# Side-chain swaps in a nanobody against a Paenibacillus acyl carrier protein

The target was an acyl carrier protein from Paenibacillus: MEIDERIKPCITGIFRHRIEVDEQTNLLKVGVDSINFIRIVVALEEEFDIEIMDAAVKLDNFTSLPRIRSLIAGYLEQRGAGNE

The starting nanobody, numbered sequentially rather than by an antibody scheme, was: QVQLVESGGGSVQAGGSLRLSCAASGYTGSIRLTGWFRQAPGKEREGVAALRRRSLFTYYADSVKGRFTVSLDNAKNTVYLQMNSLKPEDTALYYCAALVRDDGDSYGPGLDLYWGQGTQVTVSA

Predicted starting complex, target first:
């Protein structure tokens, strides 16, 4: 299953109205801010069964779909290598 | 049924302190995030602070950083907001909110958002 299809609901689910998220969407402009992005972080952790380290929990890492995809892919590669 | 009950609001003079409490009950899963929000009359609700429940890391809006502290009493399942050096601009209705991983059937990441009723904080000059 494509990773983007799992990421998008984690982003859009924090909003009370529909928004569309694609490769070009600047999430800061649709209402992501320094506190509500933590909701995206937690939703991603739950969806992918990962723990995003505090050092990665910075607003700048969560401003676009490609940035989020890259972050998540890195964690999934670590988990697939046997989290030992 | 999930319930969030805020308490600890009240009136203080500028420079004073208050401690808000948010007690959670009635959930079947686990709480993943607890947040504090506030809304002043005629303004949009804004985020104040957040606590990631597994890691216990805390996050603050710039306007309260250094003055407000979030903490958790896990035994009582209660999150606190310690508000020091209060200013008149902190006057608002303060809400706690929680993202709960529920066993119920839902689409998406499986998290549901719940809000408390709010507690009033009034800071006079």
């Amino acid at each position: 299953m494509e990773i983007d299809e799992r990421i998008k609901p984690c982003i859009t689910g924090i909003f009370r109205h529909r928004i569309e998220v694609d490769e070009q969407t600047n999430l800061l402009k649709v209402g992501v801010d320094s506190i509500n992005f933590i909701r995206i972080v937690v939703a991603l952790e739950e969806e992918f069964d990962i723990e995003i380290m505090d050092a990665a929990v910075k607003l700048d890492n969560f401003t676009s779909l490609p940035r989020i995809r890259s972050l998540i892919a890195g964690y999934l590669e670590q988990r697939g290598a046997g989290n030992e | 049924q999930v319930q969030l009950v805020e308490s600890g609001g009240g009136s203080v003079q500028a420079g004073g302190s208050l401690r808000l409490s948010c007690a959670a009950s009635g959930y079947t899963g686990s709480i993943r995030l607890t947040g504090w929000f506030r809304q002043a009359p005629g303004k949009e609700r804004e985020g104040v602070a957040a606590l990631r429940r597994r890691s216990l890391f805390t996050y603050y809006a710039d306007s309260v950083k250094g003055r407000f502290t979030v903490s958790l009493d896990n035994a009582k399942n209660t999150v606190y907001l310690q508000m020091n050096s209060l200013k008149p601009e902190d006057t608002a209705l303060y809400y706690c909110a929680a993202l709960v991983r529920d066993d119920g059937d839902s689409y998406g990441p499986g998290l549901d958002l719940y809000w408390g009723q709010g507690t009033q904080v009034t800071v006079s000059a």

Every structure here was predicted, and every verdict on binding was computed from those models rather than measured.

## F57Y/Y59E

Both swaps fell in the binder's CDR2, where F57 lay against target D54, and Y59 covered target I38 and V57 while hydrogen-bonding to D54. The pair was predicted to be harmful, so the starting design remained the running best. The variant could not be placed reliably on the target. A carboxylate facing hydrophobic side chains was a plausible culprit, though neither swap was tested alone.

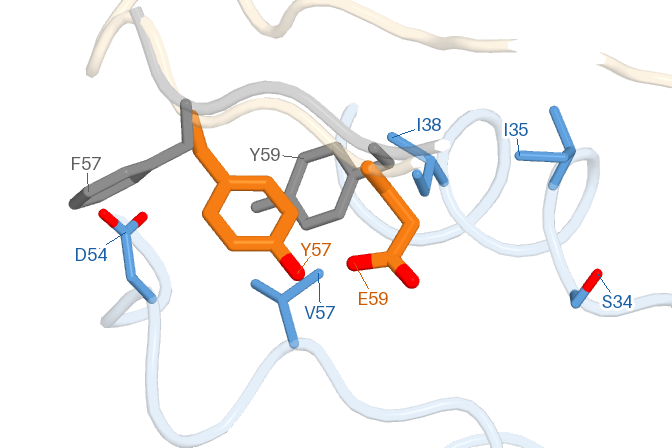
Y59E and F57Y near target I38, D54 and V57, with old side chains in gray, new ones in orange and target residues in blue. Each close-up shows one of several predicted models, with close polar atoms joined by dashes; only those that persist from model to model count as bonds in the text.

## S55G/Y59V

Binder S55 only grazed target E51, while Y59 spanned target I38, D54 and V57. The modelled interface improved, and both swaps were carried forward. V59 gave up the hydrogen bond and settled against target I35 and I38, and G55 brushed D54. Nearby, binder R52 gained a salt bridge to target D54, and binder R54 gained one to target E45. The smaller side chains may have let CDR2 bring its arginines closer to these acids.

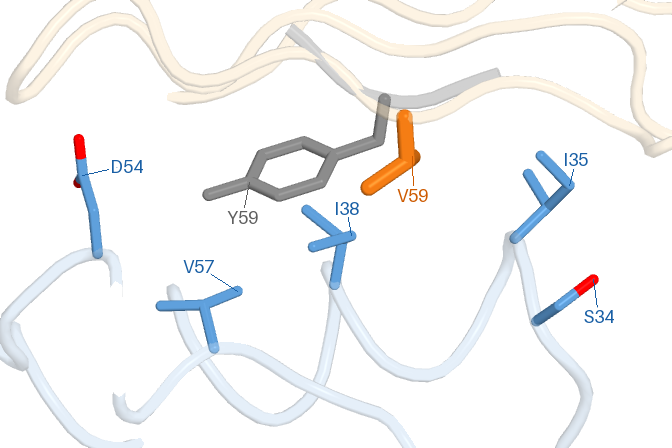
Y59V with target S34, I35, I38, D54 and V57.

## L33I/V59M

In CDR1, L33 rested on target I38, R39 and V42, and binder V59 met target I35 and I38. This variant was computed to be strongly unfavorable and was dropped. No dependable binding arrangement emerged, so there were no contacts to explain the loss. Reshaping both side chains around target I38 at once may have spoiled the fit.

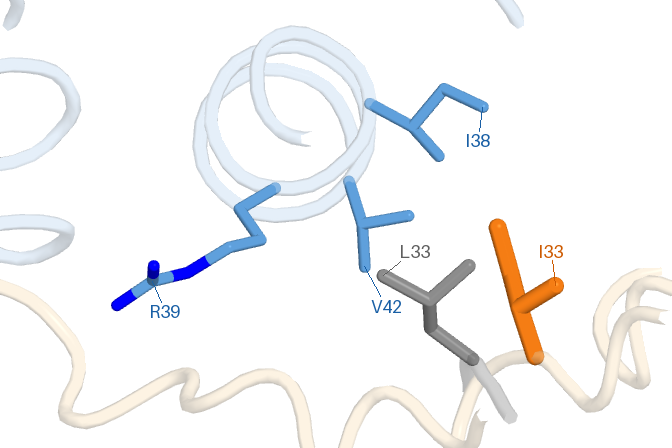
L33I beside target I38, R39 and V42.

## R52F/G108M/L113M

Binder R52 leaned on target V42, formed salt bridges with E45 and D54, and hydrogen-bonded to the I52 backbone. In CDR3, G108 had no lasting contact and L113 skimmed target R39. With these swaps the modelled interface deteriorated, leaving the running best unchanged.

The nanobody shifted, placing F52 against target I38, V41, V42 and V57 and M113 against target R39, with M108 still free. Binder R53 took over target E45 and E51 from binder R54, and binder L33 lost target V42. The added hydrophobic contact probably did not repay the loss of the arginine's polar network.

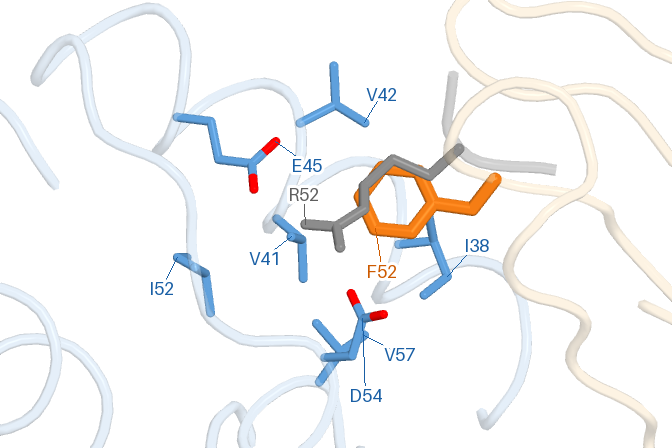
R52F among target I38, V41, V42, E45, I52, D54 and V57.

## R32K/G108A

R32 of CDR1 lay along target V42 and formed a salt bridge with E46, whereas binder G108 had no steady partner. The swaps were predicted to be helpful and entered the running best. K32 kept the arginine's contacts, and A108 made no steady ones. Lysine evidently could supply the charge for target E46, but the contacts did not explain the gain.

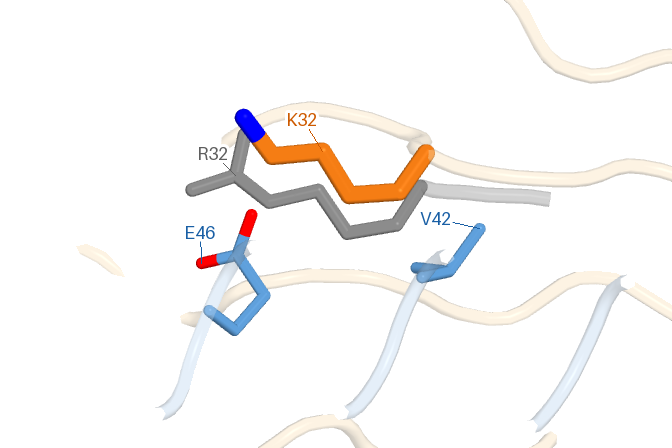
R32K with target V42 and E46.

## K32R/R52L

Binder K32 touched target V42 and paired with E46. Binder R52 crossed target I38 and V42 to reach E45, D54 and the I52 backbone. The modelled interface deteriorated sharply, and neither swap was kept.

L52 retained only the hydrophobic contacts, and binder R54 again ceded target E45 and E51 to binder R53. The restored R32 bridged to both target E45 and E46. Since arginine had served at position 32 before, most of the damage likely came from removing the charge and hydrogen-bond donors at 52.

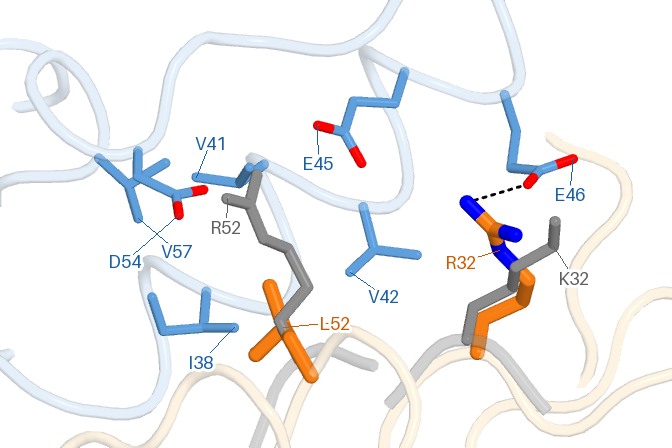
R52L and K32R near target I38, V42, E45, E46 and D54.

## F57N/R101H

The ring of binder F57 covered target I38, D54 and V57, and R101 in CDR3 formed a salt bridge with target E46. The combination was computed to be unfavorable and was set aside. N57 hydrogen-bonded to target D54 and still touched V57, but no longer reached I38. H101 hydrogen-bonded to target E46, and binder R54 lost its bridge to target E45. Hydrogen bonds seemed a poor exchange for aromatic coverage and charge pairing.

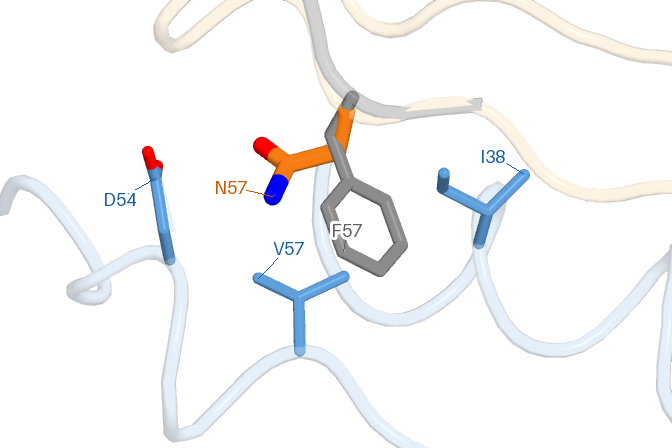
F57N with target I38, D54 and V57.

## R54N/F57E

Binder R54 was paired with target E45 and E51, while F57 sat over target I38, D54 and V57. Predicted to be very harmful, this variant did not replace the running best. N54 had no sustained contact, and E57 put a negative charge next to target D54. Removing a cation and adding an anion probably both worked against this acidic patch.

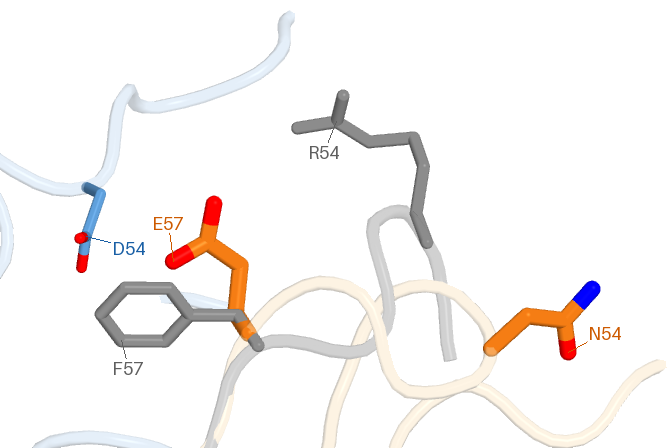
R54N and F57E with target D54, the old binder superimposed on the new pose.

## L33K/L111P

Binder L33 nestled against target I38, R39 and V42, and L111 of CDR3 against target V42 and E46. The swaps were computed to be highly unfavorable and were discarded. The model found no trustworthy placement for the nanobody. Lysine would bring a charge to a largely hydrophobic spot beside target R39, and proline could distort CDR3, so either might have been responsible.

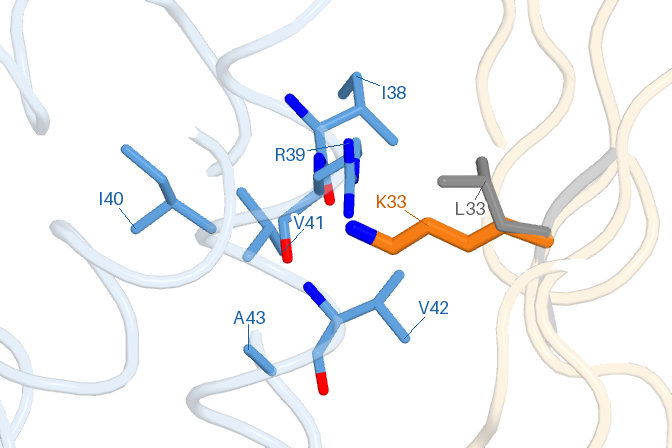
L33K near target I38, R39 and V42, the variant superimposed on the earlier design's pose.

## R53T/G55N

Within CDR2, R53 had no stable target contact and G55 only brushed target D54. The pair was computed to be favorable and joined the running best. N55 now hydrogen-bonded to target D54, while T53 stayed unengaged. Binder K32 lost target V42, and binder V59 lost target I35. The amide's bond to the carboxylate was the simplest explanation for the gain, although T53 could have helped indirectly.

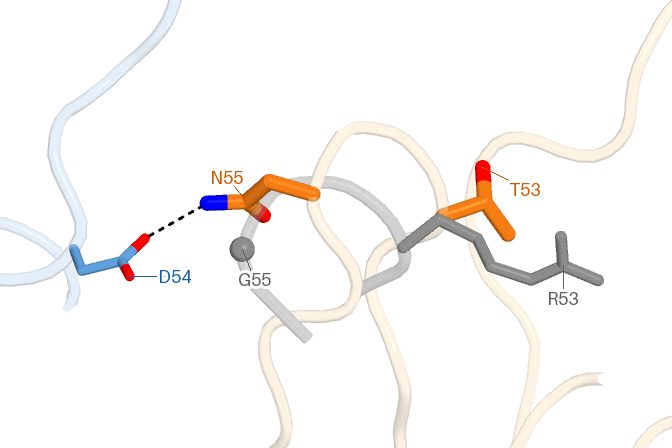
G55N and R53T with target D54.

## D105I/Y107G/P109A

These swaps lay in CDR3, where D105 and Y107 had no steady partners and P109 just reached target E47. The modelled interface improved, and all three were retained.

The new residues touched little themselves, with only G107 grazing target E46 and E47. Their neighbor A108, however, now rested on target A43 and hydrogen-bonded through its backbone to E47, and binder L99 gained target V42. A more flexible loop may have settled closer to the helix, and shedding a negative charge may also have suited the acidic surface.

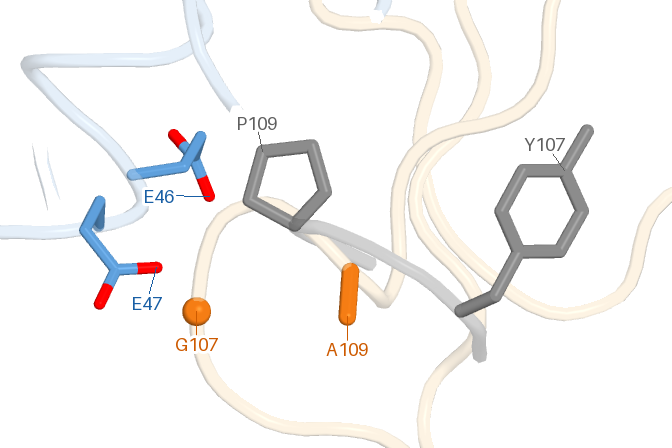
Y107G and P109A with target E46 and E47, the old binder superimposed on the new pose.

## L33I/F57Y/V59T

Binder L33, F57 and V59 all met target I38. L33 also touched target R39 and V42, and F57 target D54 and V57. Together the swaps were predicted to be harmful, so the running best stood.

I33 and Y57 kept their predecessors' partners, and Y57 added a hydrogen bond to the target V57 backbone. T59 touched target I35 and I38 and bonded to the S34 backbone. Elsewhere, binder K32 and A108 lost some packing against target E46 and E47, respectively. The contacts gave no clear cause, though stripping water from the new hydroxyls may have cost more than their bonds returned.

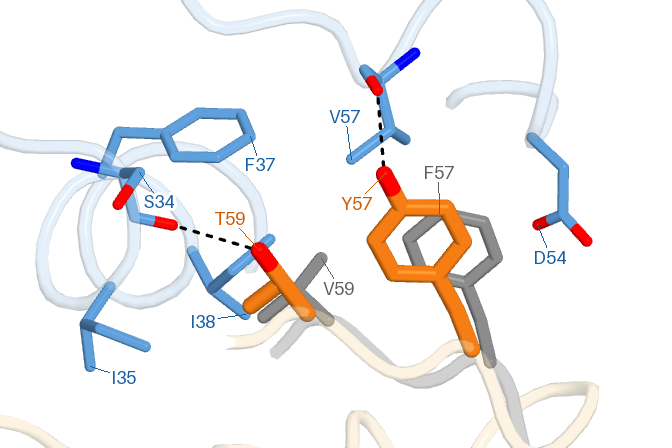
F57Y and V59T near target S34, I35, I38, D54 and V57.

## R54L/F57R

Binder R54 held target E45, E51 and the I52 backbone, and F57 covered target I38, D54 and V57. Here the modelled interface deteriorated badly, and the variant was dropped. L54 merely leaned on target E51. R57 stayed against target D54 and V57 and bonded to the latter's backbone, but lost I38 and formed no salt bridge. A positive charge elsewhere in CDR2 apparently could not replace the one at 54.

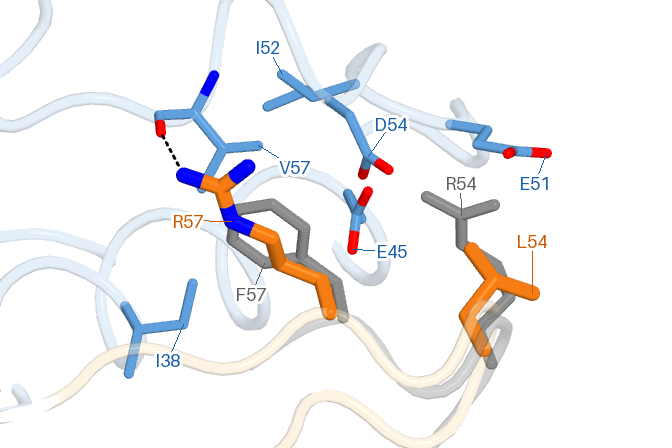
F57R and R54L among target I38, E45, E51, I52, D54 and V57.

## K32M/A108E

Binder K32 formed a salt bridge with target E46, and A108 sat against target A43 and E47, with a backbone hydrogen bond to the latter. The pair was computed to be markedly unfavorable and was not kept. M32 only skimmed target V42 and E46, and E108 had no lasting contact. Methionine could not pair with an acid, and the glutamate was probably too large or too negative to sit beside target E47.

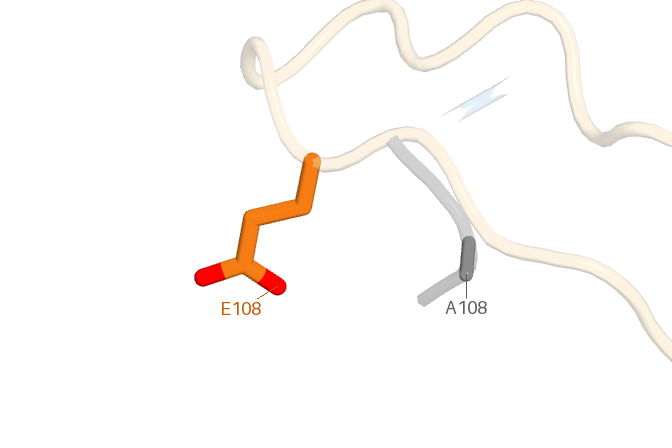
A108E, with the old binder superimposed on the new pose and no target residue close enough to be drawn.

## A50V/G107L

A50 in CDR2 made glancing contact with target I38, as did binder G107 with target E46 and E47. These swaps were predicted to be harmful and were left behind. V50 fitted against target I35 and I38, but binder F57 lost I38. L107 found no steady partner, and binder A108 lost target A43 and its backbone bond to E47. The extra bulk may have displaced neighbors that were already well seated.

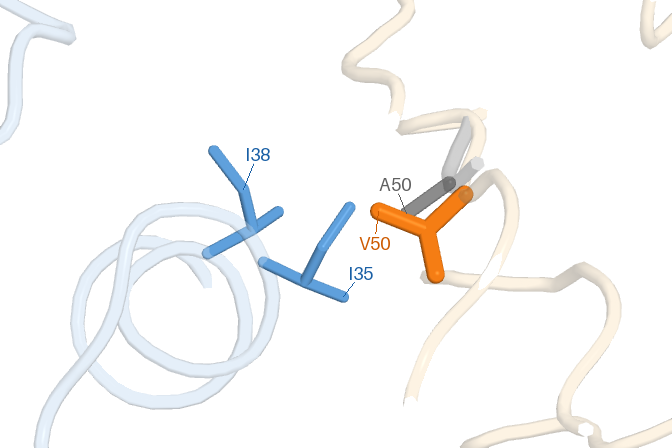
A50V with target I35 and I38.

## R101H/L113E

In CDR3, R101 was paired with target E46, and L113 lightly touched target R39. The outcome was computed to be unfavorable, and the running best held. E113 made a salt bridge with target R39, but H101 scarcely reached E46. Binder L99 also lost target V42, and binder A108 lost target A43 and the bond to E47. The new ion pair seemingly could not offset a loosened CDR3. Both variants carrying R101H had fared worse, although neither isolated it.

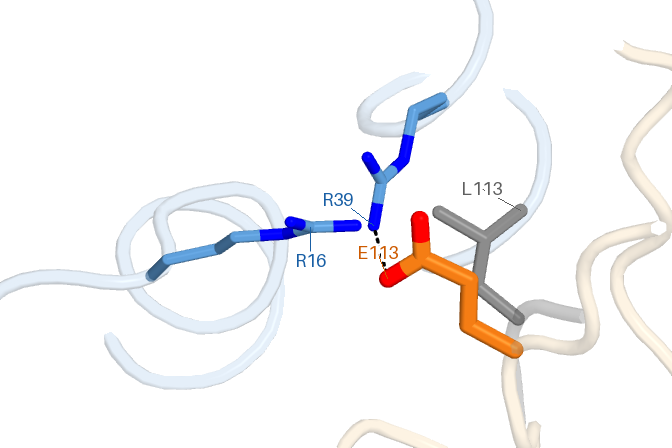
L113E with target R16 and R39.

## L33K/F57M

Binder L33 lay against target I38, R39 and V42, and F57 against target I38, D54 and V57. The modelled interface deteriorated severely, and the swaps were rejected. As with the earlier L33K variant, no reliable complex emerged. The repeat with a different companion swap pointed toward the lysine, though losing the ring at 57 may have contributed.

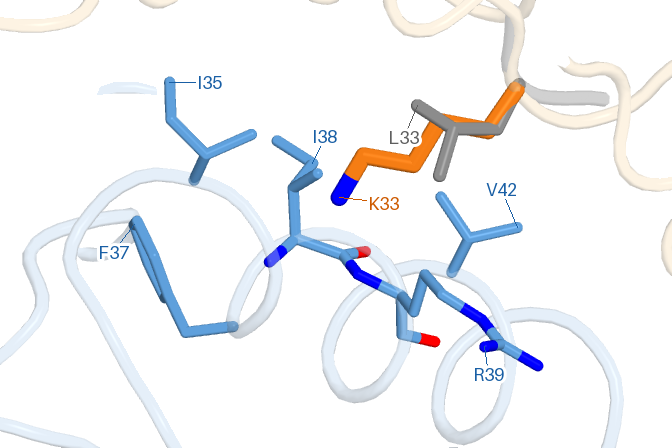
L33K near target I35, I38, R39 and V42, the variant superimposed on the earlier design's pose.

## The design carrying R32K/R53T/S55N/Y59V/D105I/Y107G/G108A/P109A

The overall best was the running best left by D105I/Y107G/P109A. Its interface was modelled with confidence and computed to be far more favorable than that of the start.

Its sequence was: QVQLVESGGGSVQAGGSLRLSCAASGYTGSIKLTGWFRQAPGKEREGVAALRTRNLFTVYADSVKGRFTVSLDNAKNTVYLQMNSLKPEDTALYYCAALVRDDGISGAAGLDLYWGQGTQVTVSA

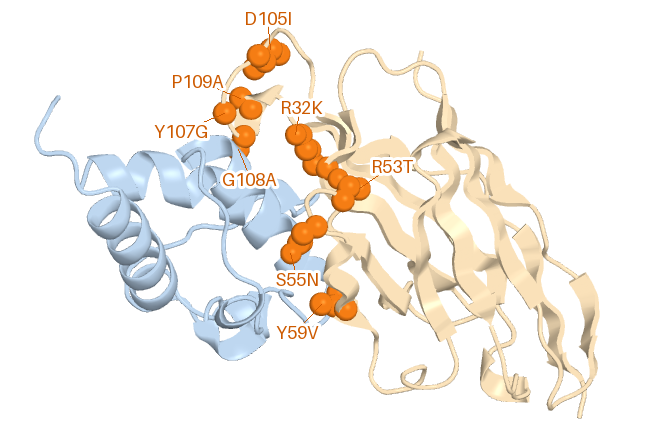
The whole final complex, with the target in pale blue, the binder in pale orange and side chains that differ from the start as orange spheres.

## What the target wanted from a binder

The predictions favored well-placed positive charges facing the target's acids: binder R52 for E45 and D54, binder R54 for E45 and E51, and binder K32 and R101 for E46. Both of these CDR2 arginines also bonded to the target I52 backbone, and binder N55 offered a neutral partner to target D54.

Around target I38, V42, A43 and V57, the models preferred nonpolar binder side chains: leucines at 33, 99 and 111, phenylalanine at 57 and a compact valine at 59. Small residues at binder 107 and 108 accompanied a CDR3 backbone close enough to bond to target E47.

The predictions argued against charge at binder 33, 57 or 59, against neutral replacements for the salt-bridging residues, and against bulk at 107 or acid at 108. Because the swaps came in groups, these assignments remained inferences. Across the variants, though, a new hydrogen bond, salt bridge or hydrophobic contact was not computed to be favorable when an established salt bridge was lost along with it.